Client: The target is the ribonuclease P protein component from Chloroflexota: MNGSAIGVGKAERLKKSSDFRVVLQKGRFWADDLMGIRARPNAQGITRIGLITSKKIGKAVVRNRVKRLLREASKPLPIAPGWDIVIIARQAAAEAPYREIEACLRKLLKRANLLGEDG

The starting nanobody, numbered sequentially along its chain, is: QVKLQQSGGGLVQPGGSLRLSCAASESILMADTMGWYRQAPGNQRELVATIKSSGKTKYADSVKGRFTISRDNAKNTVYLQMNNLEPGDTAVYYCNLEYDYADRLTLDYWGQGTQVTVSS

In silico complex, binder last:
């Protein structure tokens, strides 16, 4: 485990390309208009979240803005521990306001049964 | 992992028609490109047709005007309608889903293959 290990109840960043590939290939999939998620159990016991965008979303500035919004939307959510989750922003997310991004992420995580006690 | 189940192949006389189907085990809403490829014995696998998420299509010259690719997102299925079949179309046909993510991450998935034989 790299130096990003943290305690129970706080998600880490999924960083390695090989870890992204495993989740994208083997994870279960849920999607809506703004984004999709892929998720699978991990052995680390701490949930790790990767953020990726479609190239169609726009230039790097737009992609980075969307990733920031997704990071902020995911922080307060009571995400179940022990999962590798990749959030995949679709083209429509490029101009979506934070409120819509947050609502979509919450809905997908609930459909996936990945929200914890109050989820 | 995405699983692709193909159907619809078989034996047909020259001039006949077949429709190939490729059903995905999960939503195809995020697939960037879907396509059909074919491989005759002794040859390399070659592109037949693709359809992008935008609906834009592309066809190999040898099938243009005879084959039509389409997708049904509600059924998570891609189709290849093959009309006016010729003996040269005899091959195993494979469907493909391709996801092209940012950061040079491209993943693709292949169906099991469906034999199409055009013979009198």
């Amino acid at each position: 485990m790299n130096g990003s290990a943290i305690g129970v109840g706080k998600a880490e960043r999924l960083k390695k390309s090989s870890d992204f590939r495993v989740v994208l290939q083997k994870g279960r999939f849920w999607a809506d208009d703004l984004m999709g998620i892929r998720a699978r159990p991990n052995a680390q016991g701490i949930t790790r979240i990767g953020l990726i965008t479609s190239k169609k979303i726009g230039k790097a500035v737009v992609r980075n803005r969307v990733k920031r919004l997704l990071r902020e939307a995911s922080k307060p959510l009571p995400i179940a521990p022990g999962w590798d989750i990749v959030i995949i922003a679709r083209q429509a997310a490029a101009e979506a306001p934070y409120r819509e991004i947050e609502a979509c992420l919450r809905k997908l995580l609930k459909r996936a049964n990945l929200l914890g006690e109050d989820g | 992992q995405v699983k692709l189940q193909q159907s619809g192949g078989g034996l047909v006389q020259p001039g006949g028609s077949l429709r190939l189907s490729c059903a995905a085990s999960e939503s195809i809403l995020m697939a960037d490109t879907m396509g059909w490829y074919r491989q005759a014995p002794g040859n390399q696998r070659e592109l037949v047709a693709t359809i992008k998420s935008s609906g834009k299509t592309k066809y190999a010259d040898s099938v243009k005007g005879r084959f039509t690719i389409s997708r049904d997102n509600a059924k998570n299925t891609v189709y290849l309608q093959m009309n006016n079949l010729e003996p040269g179309d005899t091959a195993v046909y494979y469907c493909n889903l391709e996801y092209d993510y940012a950061d040079r991450l491209t993943l693709d998935y292949w169906g099991q293959g469906t034999q199409v034989t055009v013979s009198s």

Consultant: All the structures and binding effects here come from computation rather than measurement.

Client: Is the mutant with Met30→Phe and Ala31→Val predicted to bind worse than the starting design?

Consultant: No, better, and it becomes the current lead. The starting design has no reliable placement on the target. Now Phe30, in CDR1, rests against the target's Phe29, Ala31 and Arg90, while Val31 makes no consistent contact. The ring plausibly provides an anchor, though the edits aren't tested separately.

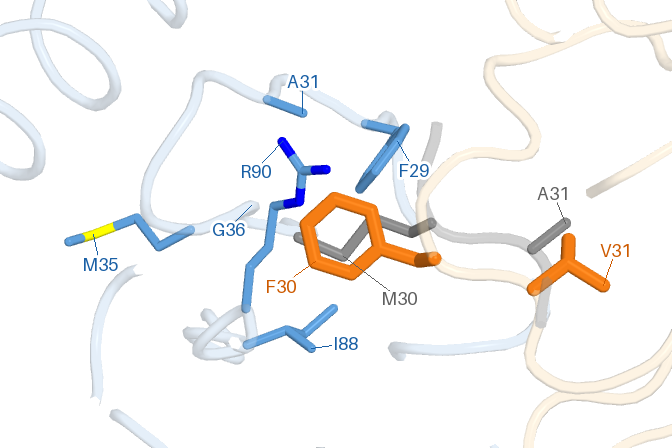
Met30→Phe and Ala31→Val near target Phe29, Ala31 and Arg90, with old side chains gray, new ones orange and target residues blue. Only one of the repeated predictions is pictured each time, with dashes for its possible hydrogen bonds; only those that persist from model to model count as bonds in the text.

Client: In which direction do Leu29→Phe and Ala102→Tyr push binding?

Consultant: Downward, in the prediction. In the current lead, Leu29 grazes target Arg90, and Ala102 in CDR3 forms a backbone-to-backbone hydrogen bond with target Thr53. The mutant has no dependable binding position. Either larger ring might be hard to accommodate.

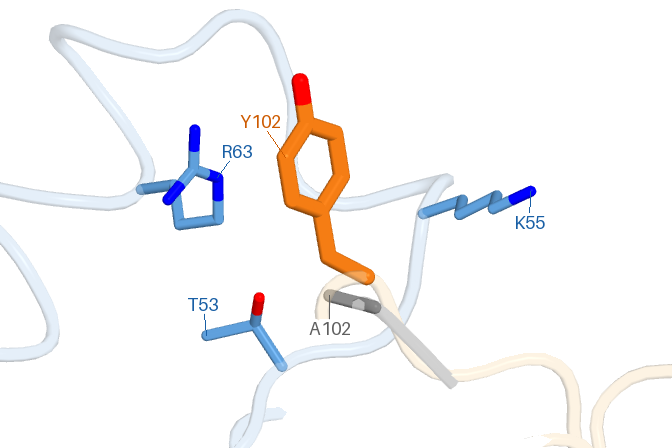
Ala102→Tyr with target Thr53, Lys55 and Arg63.

Client: Might Tyr101→Pro with Leu105→Met make this a weaker binder?

Consultant: Yes, a weaker one is predicted. Tyr101 lies against the target's hydrophobic Leu24, Ile52 and Ile88, and Leu105 against its Arg21 and Leu24. The mutant cannot be placed with confidence. Proline removes the ring and restricts the backbone, a likely cost, but methionine may contribute.

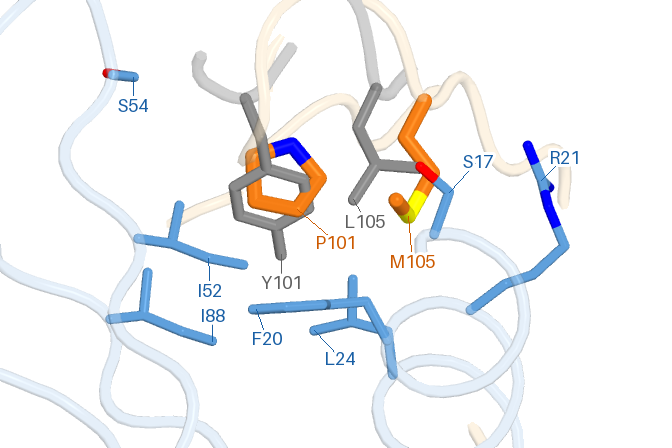
Tyr101→Pro and Leu105→Met with target Arg21, Leu24, Ile52 and Ile88.

Client: Can the Thr106→Lys mutant out-bind the current lead?

Consultant: Yes, it is predicted to, and the edit is kept. Thr106 has a backbone hydrogen bond to target Arg21, whereas Lys106 has no stable contact. Elsewhere, binder Arg104 gains a backbone bond to Arg21 and Leu105 reaches target Phe20, while the links from Asp100 to target Lys55 and Ala102 to target Thr53 disappear. The benefit may come from CDR3 settling differently.

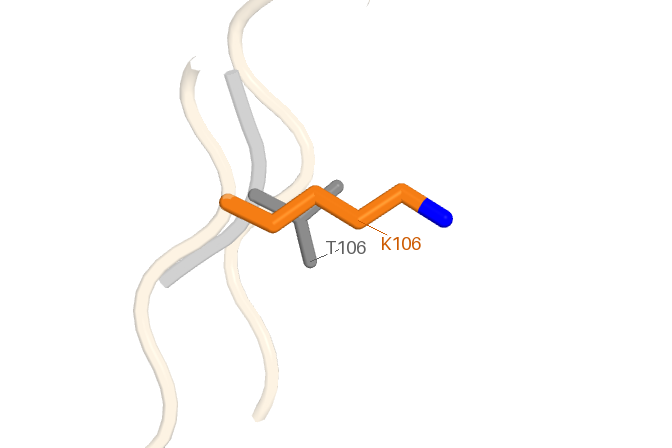
Thr106→Lys, with no target residue close enough to draw.

Client: Suppose Tyr101→Phe were present. Would this become a poorer binder?

Consultant: Yes, a poorer one, as modelled. Both rings contact target Leu24, Ile52 and Ile88. However, Arg104 loses its bond to target Arg21, while the Asp100 salt bridge to target Lys55 and the Ala102 bond to target Thr53 return. Tyrosine's hydroxyl may help favor the current lead's loop arrangement.

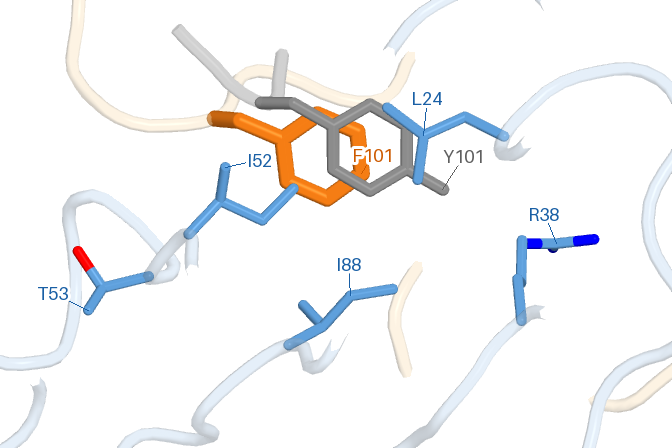
Tyr101→Phe with target Leu24, Ile52 and Ile88.

Client: Should I expect Leu29→Glu to leave binding intact, or change it?

Consultant: Expect a change for the worse. Leu29 only brushes target Arg90, and glutamate lies against it more fully but forms no salt bridge. A nearby opposite charge apparently isn't enough, and the contacts don't explain the loss.

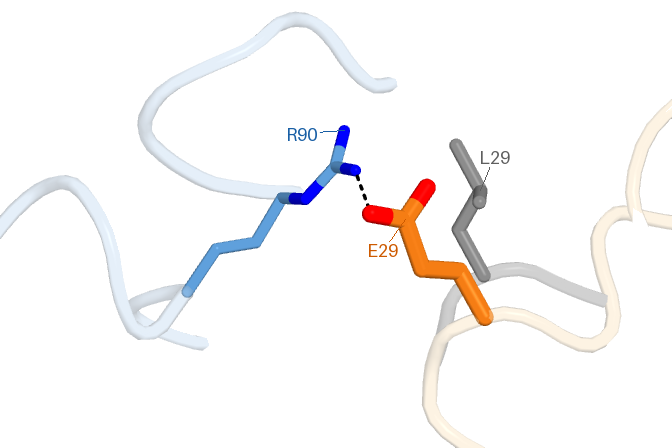
Leu29→Glu with target Arg90.

Client: Is the Phe30→Val mutant worse at binding than the current lead?

Consultant: Yes, it is predicted to be worse. Phe30 now spans target Phe29, Ala31, Gly36, Ile88 and Arg90, while valine reaches only Phe29 and Arg90. It is hydrophobic, but seems too short to cover this patch of the target's strands.

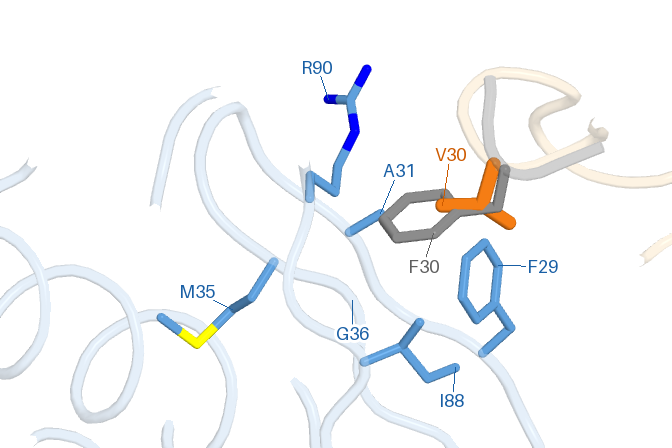
Phe30→Val with target Phe29, Ala31, Gly36, Ile88 and Arg90.

Client: Which way does Phe30→Ser push binding?

Consultant: Downward, by the computation. Of the whole patch that phenylalanine covers, small, polar serine keeps only a faint touch on target Phe29. Together with valine, this suggests the site needs a large nonpolar surface.

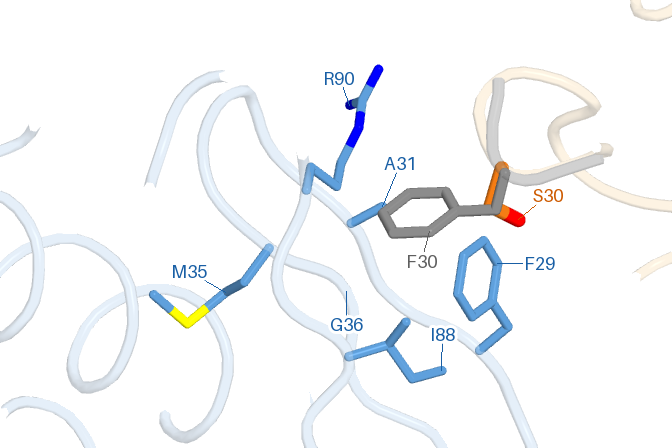
Phe30→Ser with target Phe29, Ala31, Gly36, Ile88 and Arg90.

Client: Could you tell me whether Met34→Glu makes this a weaker binder?

Consultant: Not weaker; it is predicted to be stronger, and becomes the current lead. Neither residue at this CDR1 position holds a contact with the target, so the contacts offer no explanation. An effect on loop shape or overall charge is only a possibility.

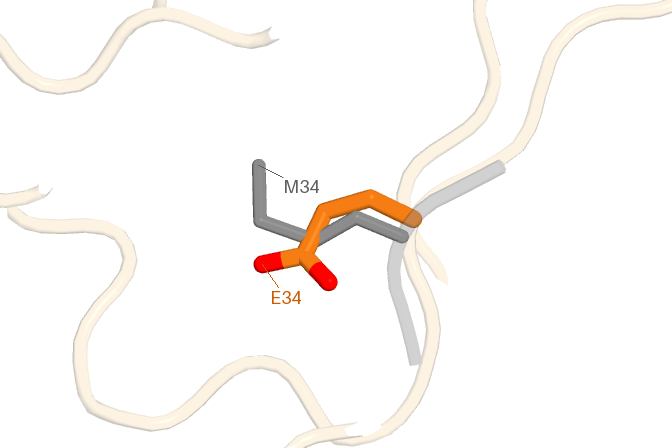
Met34→Glu, with no target residue close enough to draw.

Client: Can a mutant with Leu29→Ile, Phe30→Pro and Asp32→Asn out-bind the current lead?

Consultant: No, it falls far short in the prediction. In the current lead, Leu29 meets target Arg90, Phe30 covers its patch, now including target Met35, and Asp32 forms a salt bridge with target Lys56. The mutant has no reliable placement. Removing both ring and charge probably undermines CDR1, though the blame can't be divided.

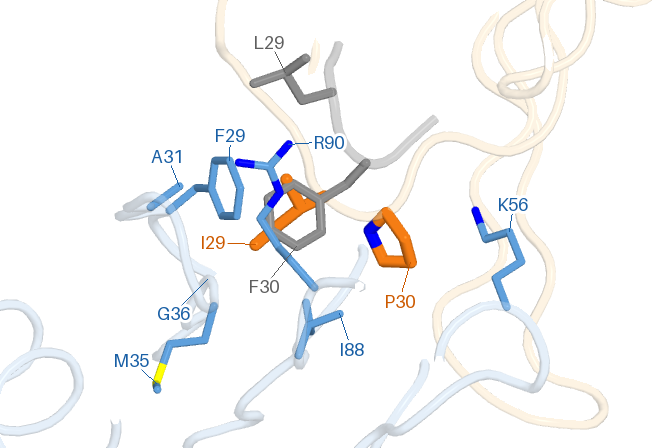
Phe30→Pro and Leu29→Ile, laid onto the earlier design's pose, with target Phe29, Lys56, Ile88 and Arg90.

Client: Suppose Phe30→Tyr, Arg104→Glu and Leu105→Tyr were present. Would binding be poorer?

Consultant: Yes, far poorer, as computed. Tyr30 hydrogen-bonds to the backbone of target Asp32 but gives up Met35, Gly36 and Ile88. Glu104 keeps the backbone bond to target Arg21, and Tyr105 adds target Ser17 and Ile52. Binder Tyr101 and Asp103 gain polar links to target Arg38 and Lys55 respectively, while Leu29 leaves target Arg90, and Lys106 and Leu107 leave Arg21. The new contacts apparently don't repay the lost ones, but no edit can be singled out.

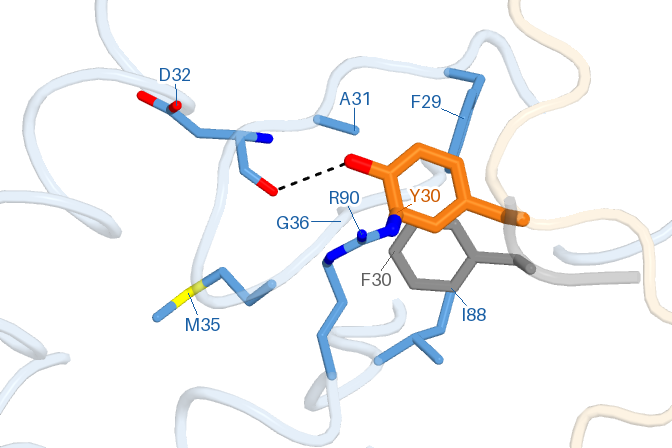
Phe30→Tyr with target Phe29, Asp32, Met35, Ile88 and Arg90.

Client: Should I expect Tyr99→Arg to leave binding intact?

Consultant: No, expect it to become much worse. Tyr99 in CDR3 has no lasting target contact, but arginine puts a positive charge close to target Arg38. Repulsion is the likely cause, so even a position without contacts can be constrained.

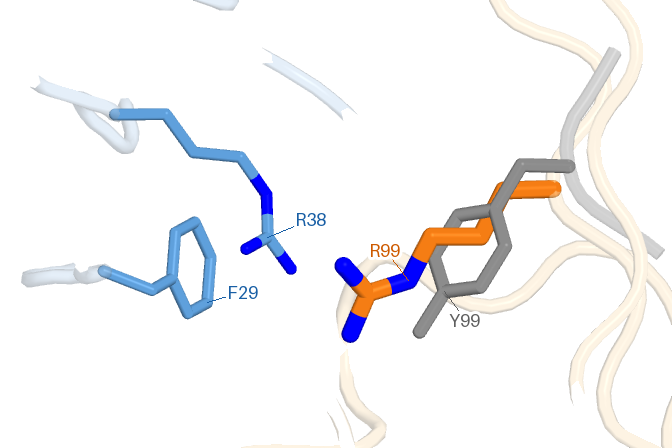
Tyr99→Arg with target Phe29 and Arg38.

Client: Is the mutant with Lys56→Arg, in the binder's CDR2, worse than the current lead?

Consultant: No, it is predicted to be about equivalent, and Lys56 stays. Neither side chain engages the target consistently and the charge is conserved, which fits a neutral result.

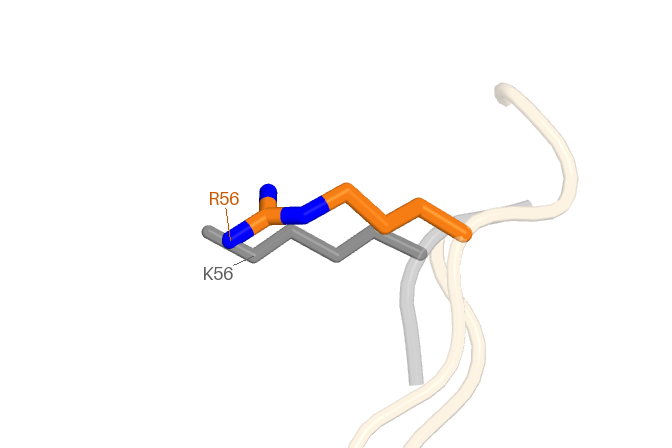
Binder Lys56→Arg, with no target residue close enough to draw.

Client: In which direction do Glu34→Thr, Lys56→Ser and Leu105→Ile push binding?

Consultant: Downward, as modelled. Binder positions 34 and 56 still make no regular contact, and Ile105 trades target Leu24 for Ile52. The links to target Lys55 and Thr53 return, but Asp32 loses its salt bridge to target Lys56, Leu29 leaves target Arg90 and Leu107 leaves target Arg21. Those losses may explain the drop, without showing which edit causes it.

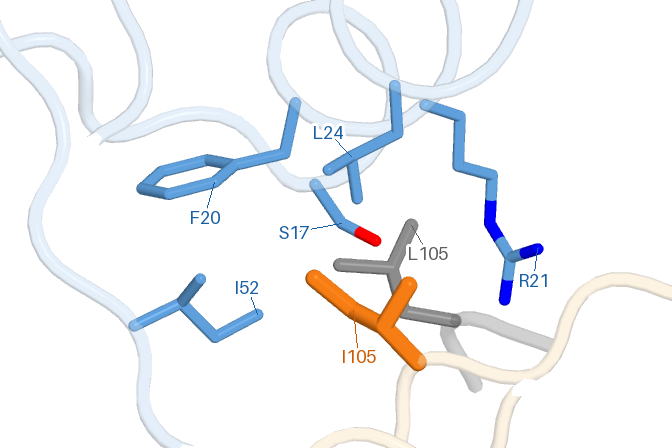
Leu105→Ile with target Phe20, Arg21, Leu24 and Ile52.

Client: I was wondering whether Glu26→Arg weakens binding.

Consultant: Yes, it is predicted to weaken it greatly. Glu26 in CDR1 sits against target Phe29 and forms a salt bridge with target Arg38. With arginine, no trustworthy binding position emerges. Reversing the charge probably turns attraction to Arg38 into repulsion, echoing Tyr99→Arg.

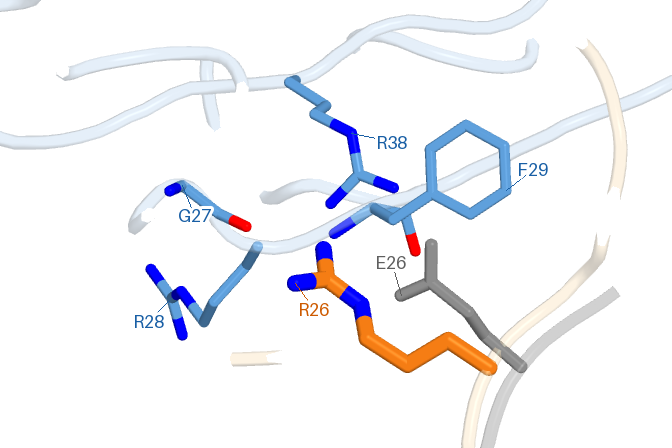
Glu26→Arg, laid onto the earlier design's pose, with target Arg28, Phe29 and Arg38.

Client: Can the Asp32→Glu mutant out-bind the current lead?

Consultant: No, it is predicted to fall short. Glutamate keeps the salt bridge with target Lys56, and binder Ser53 even gains a hydrogen bond to that lysine. The contacts don't account for the decline; perhaps the shorter aspartate suits the loop's geometry better.

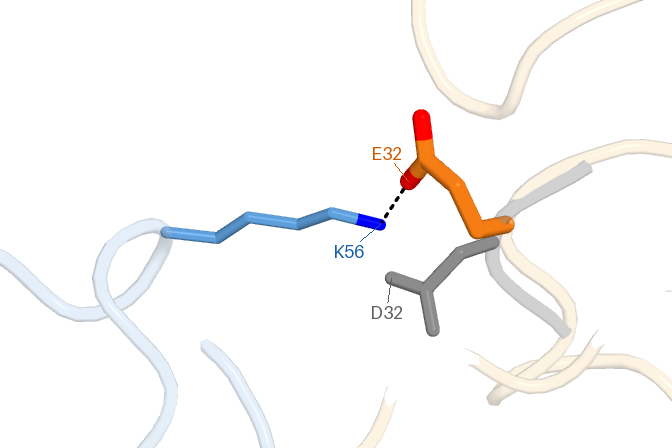
Asp32→Glu with target Lys56.

Client: Suppose Ala102→Thr, Leu105→Ile and Asp108→Glu were present. Would this be a poorer binder?

Consultant: No, a better one in the prediction, and the current lead takes all these edits. Positions 102 and 108 have no persistent contact before or after. Ile105 keeps target Phe20 and Leu24 and exchanges Arg21 for Ser17, while Lys106 loses a backbone bond to Arg21 that it makes in the previous lead. Isoleucine may fit this helix well, but it also appears in an unsuccessful combination, so the credit belongs to the set.

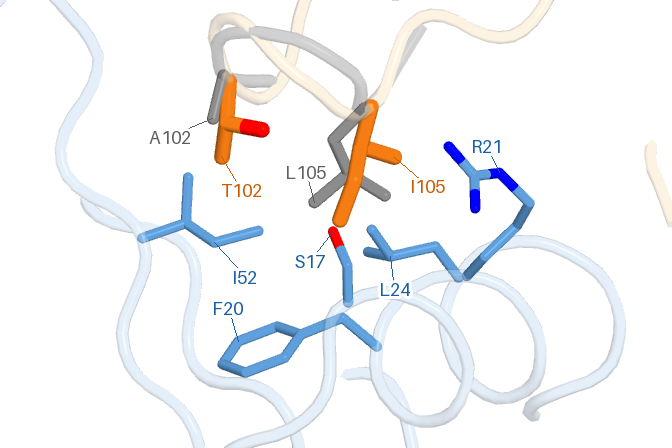
Leu105→Ile and Ala102→Thr with target Ser17, Phe20, Arg21 and Leu24.

Client: Should I expect Leu29→Gln, Ser53→Trp and Tyr101→Phe to leave binding intact, or change it?

Consultant: Expect them to change it for the worse. Gln29 adds a hydrogen bond to target Arg90, and Trp53 in CDR2 leans on target Lys56 and Gln91, where serine only skims Lys56. But Phe101 loses target Ile88, and Ile105 loses target Leu24. Poorer hydrophobic packing may outweigh the gains, consistent with the earlier result for Tyr101→Phe alone.

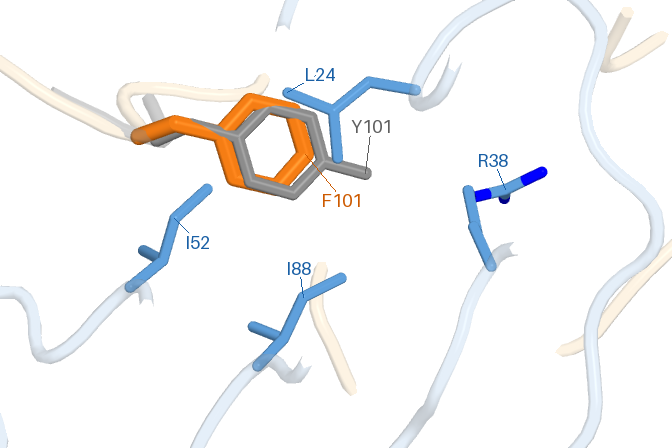
Tyr101→Phe with target Leu24, Ile52 and Ile88.

Client: Is the Asp32→Trp mutant worse at binding than the current lead?

Consultant: Yes, far worse, as predicted. Tryptophan lies against target Lys56 but cannot replace aspartate's salt bridge. Since glutamate causes a smaller decline, both charge and size seem to matter here.

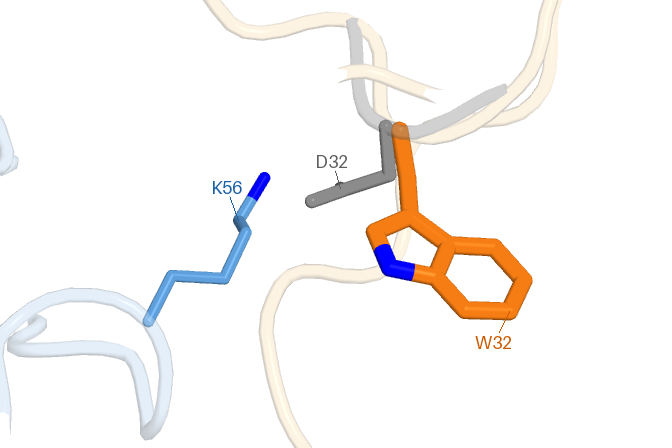
Asp32→Trp with target Lys56.

Client: Which design is best overall?

Consultant: The one carrying Met30→Phe, Ala31→Val, Met34→Glu, Ala102→Thr, Leu105→Ile, Thr106→Lys and Asp108→Glu. It is predicted to bind far better than the start, with moderate confidence in its interface: QVKLQQSGGGLVQPGGSLRLSCAASESILFVDTEGWYRQAPGNQRELVATIKSSGKTKYADSVKGRFTISRDNAKNTVYLQMNNLEPGDTAVYYCNLEYDYTDRIKLEYWGQGTQVTVSS

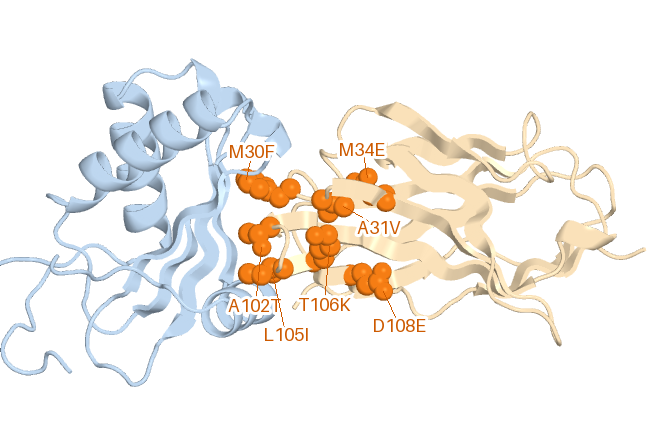
The final complex, with the target pale blue, the binder pale orange and side chains that differ from the start as orange spheres.

Client: What does this target want from a binder?

Consultant: The predictions favor hydrophobic anchors supported by well-placed acids. In CDR1, they favor phenylalanine at 30, covering target Phe29, Met35, Gly36, Ile88 and Arg90, with Leu29 beside that arginine. Glu26 pairs with target Arg38, and the short acid Asp32 with target Lys56.

In CDR3, they favor tyrosine at 101 against target Leu24, Ile52 and Ile88. Aliphatic Ile105 and Leu107 line the target helix from Ser17 to Gln25, with backbone hydrogen bonds from Arg104 to target Arg21 and from framework Gln1 to target Gln25. Glu34 and Lys106 are also favored, despite lacking consistent contacts.

The predictions argue against positive charge near target Arg38, small residues at binder position 30, longer or uncharged residues at 32, and dropping the hydroxyl at 101. They also caution against trading established packing for new polar links, since several mutants gain such links and still fare worse.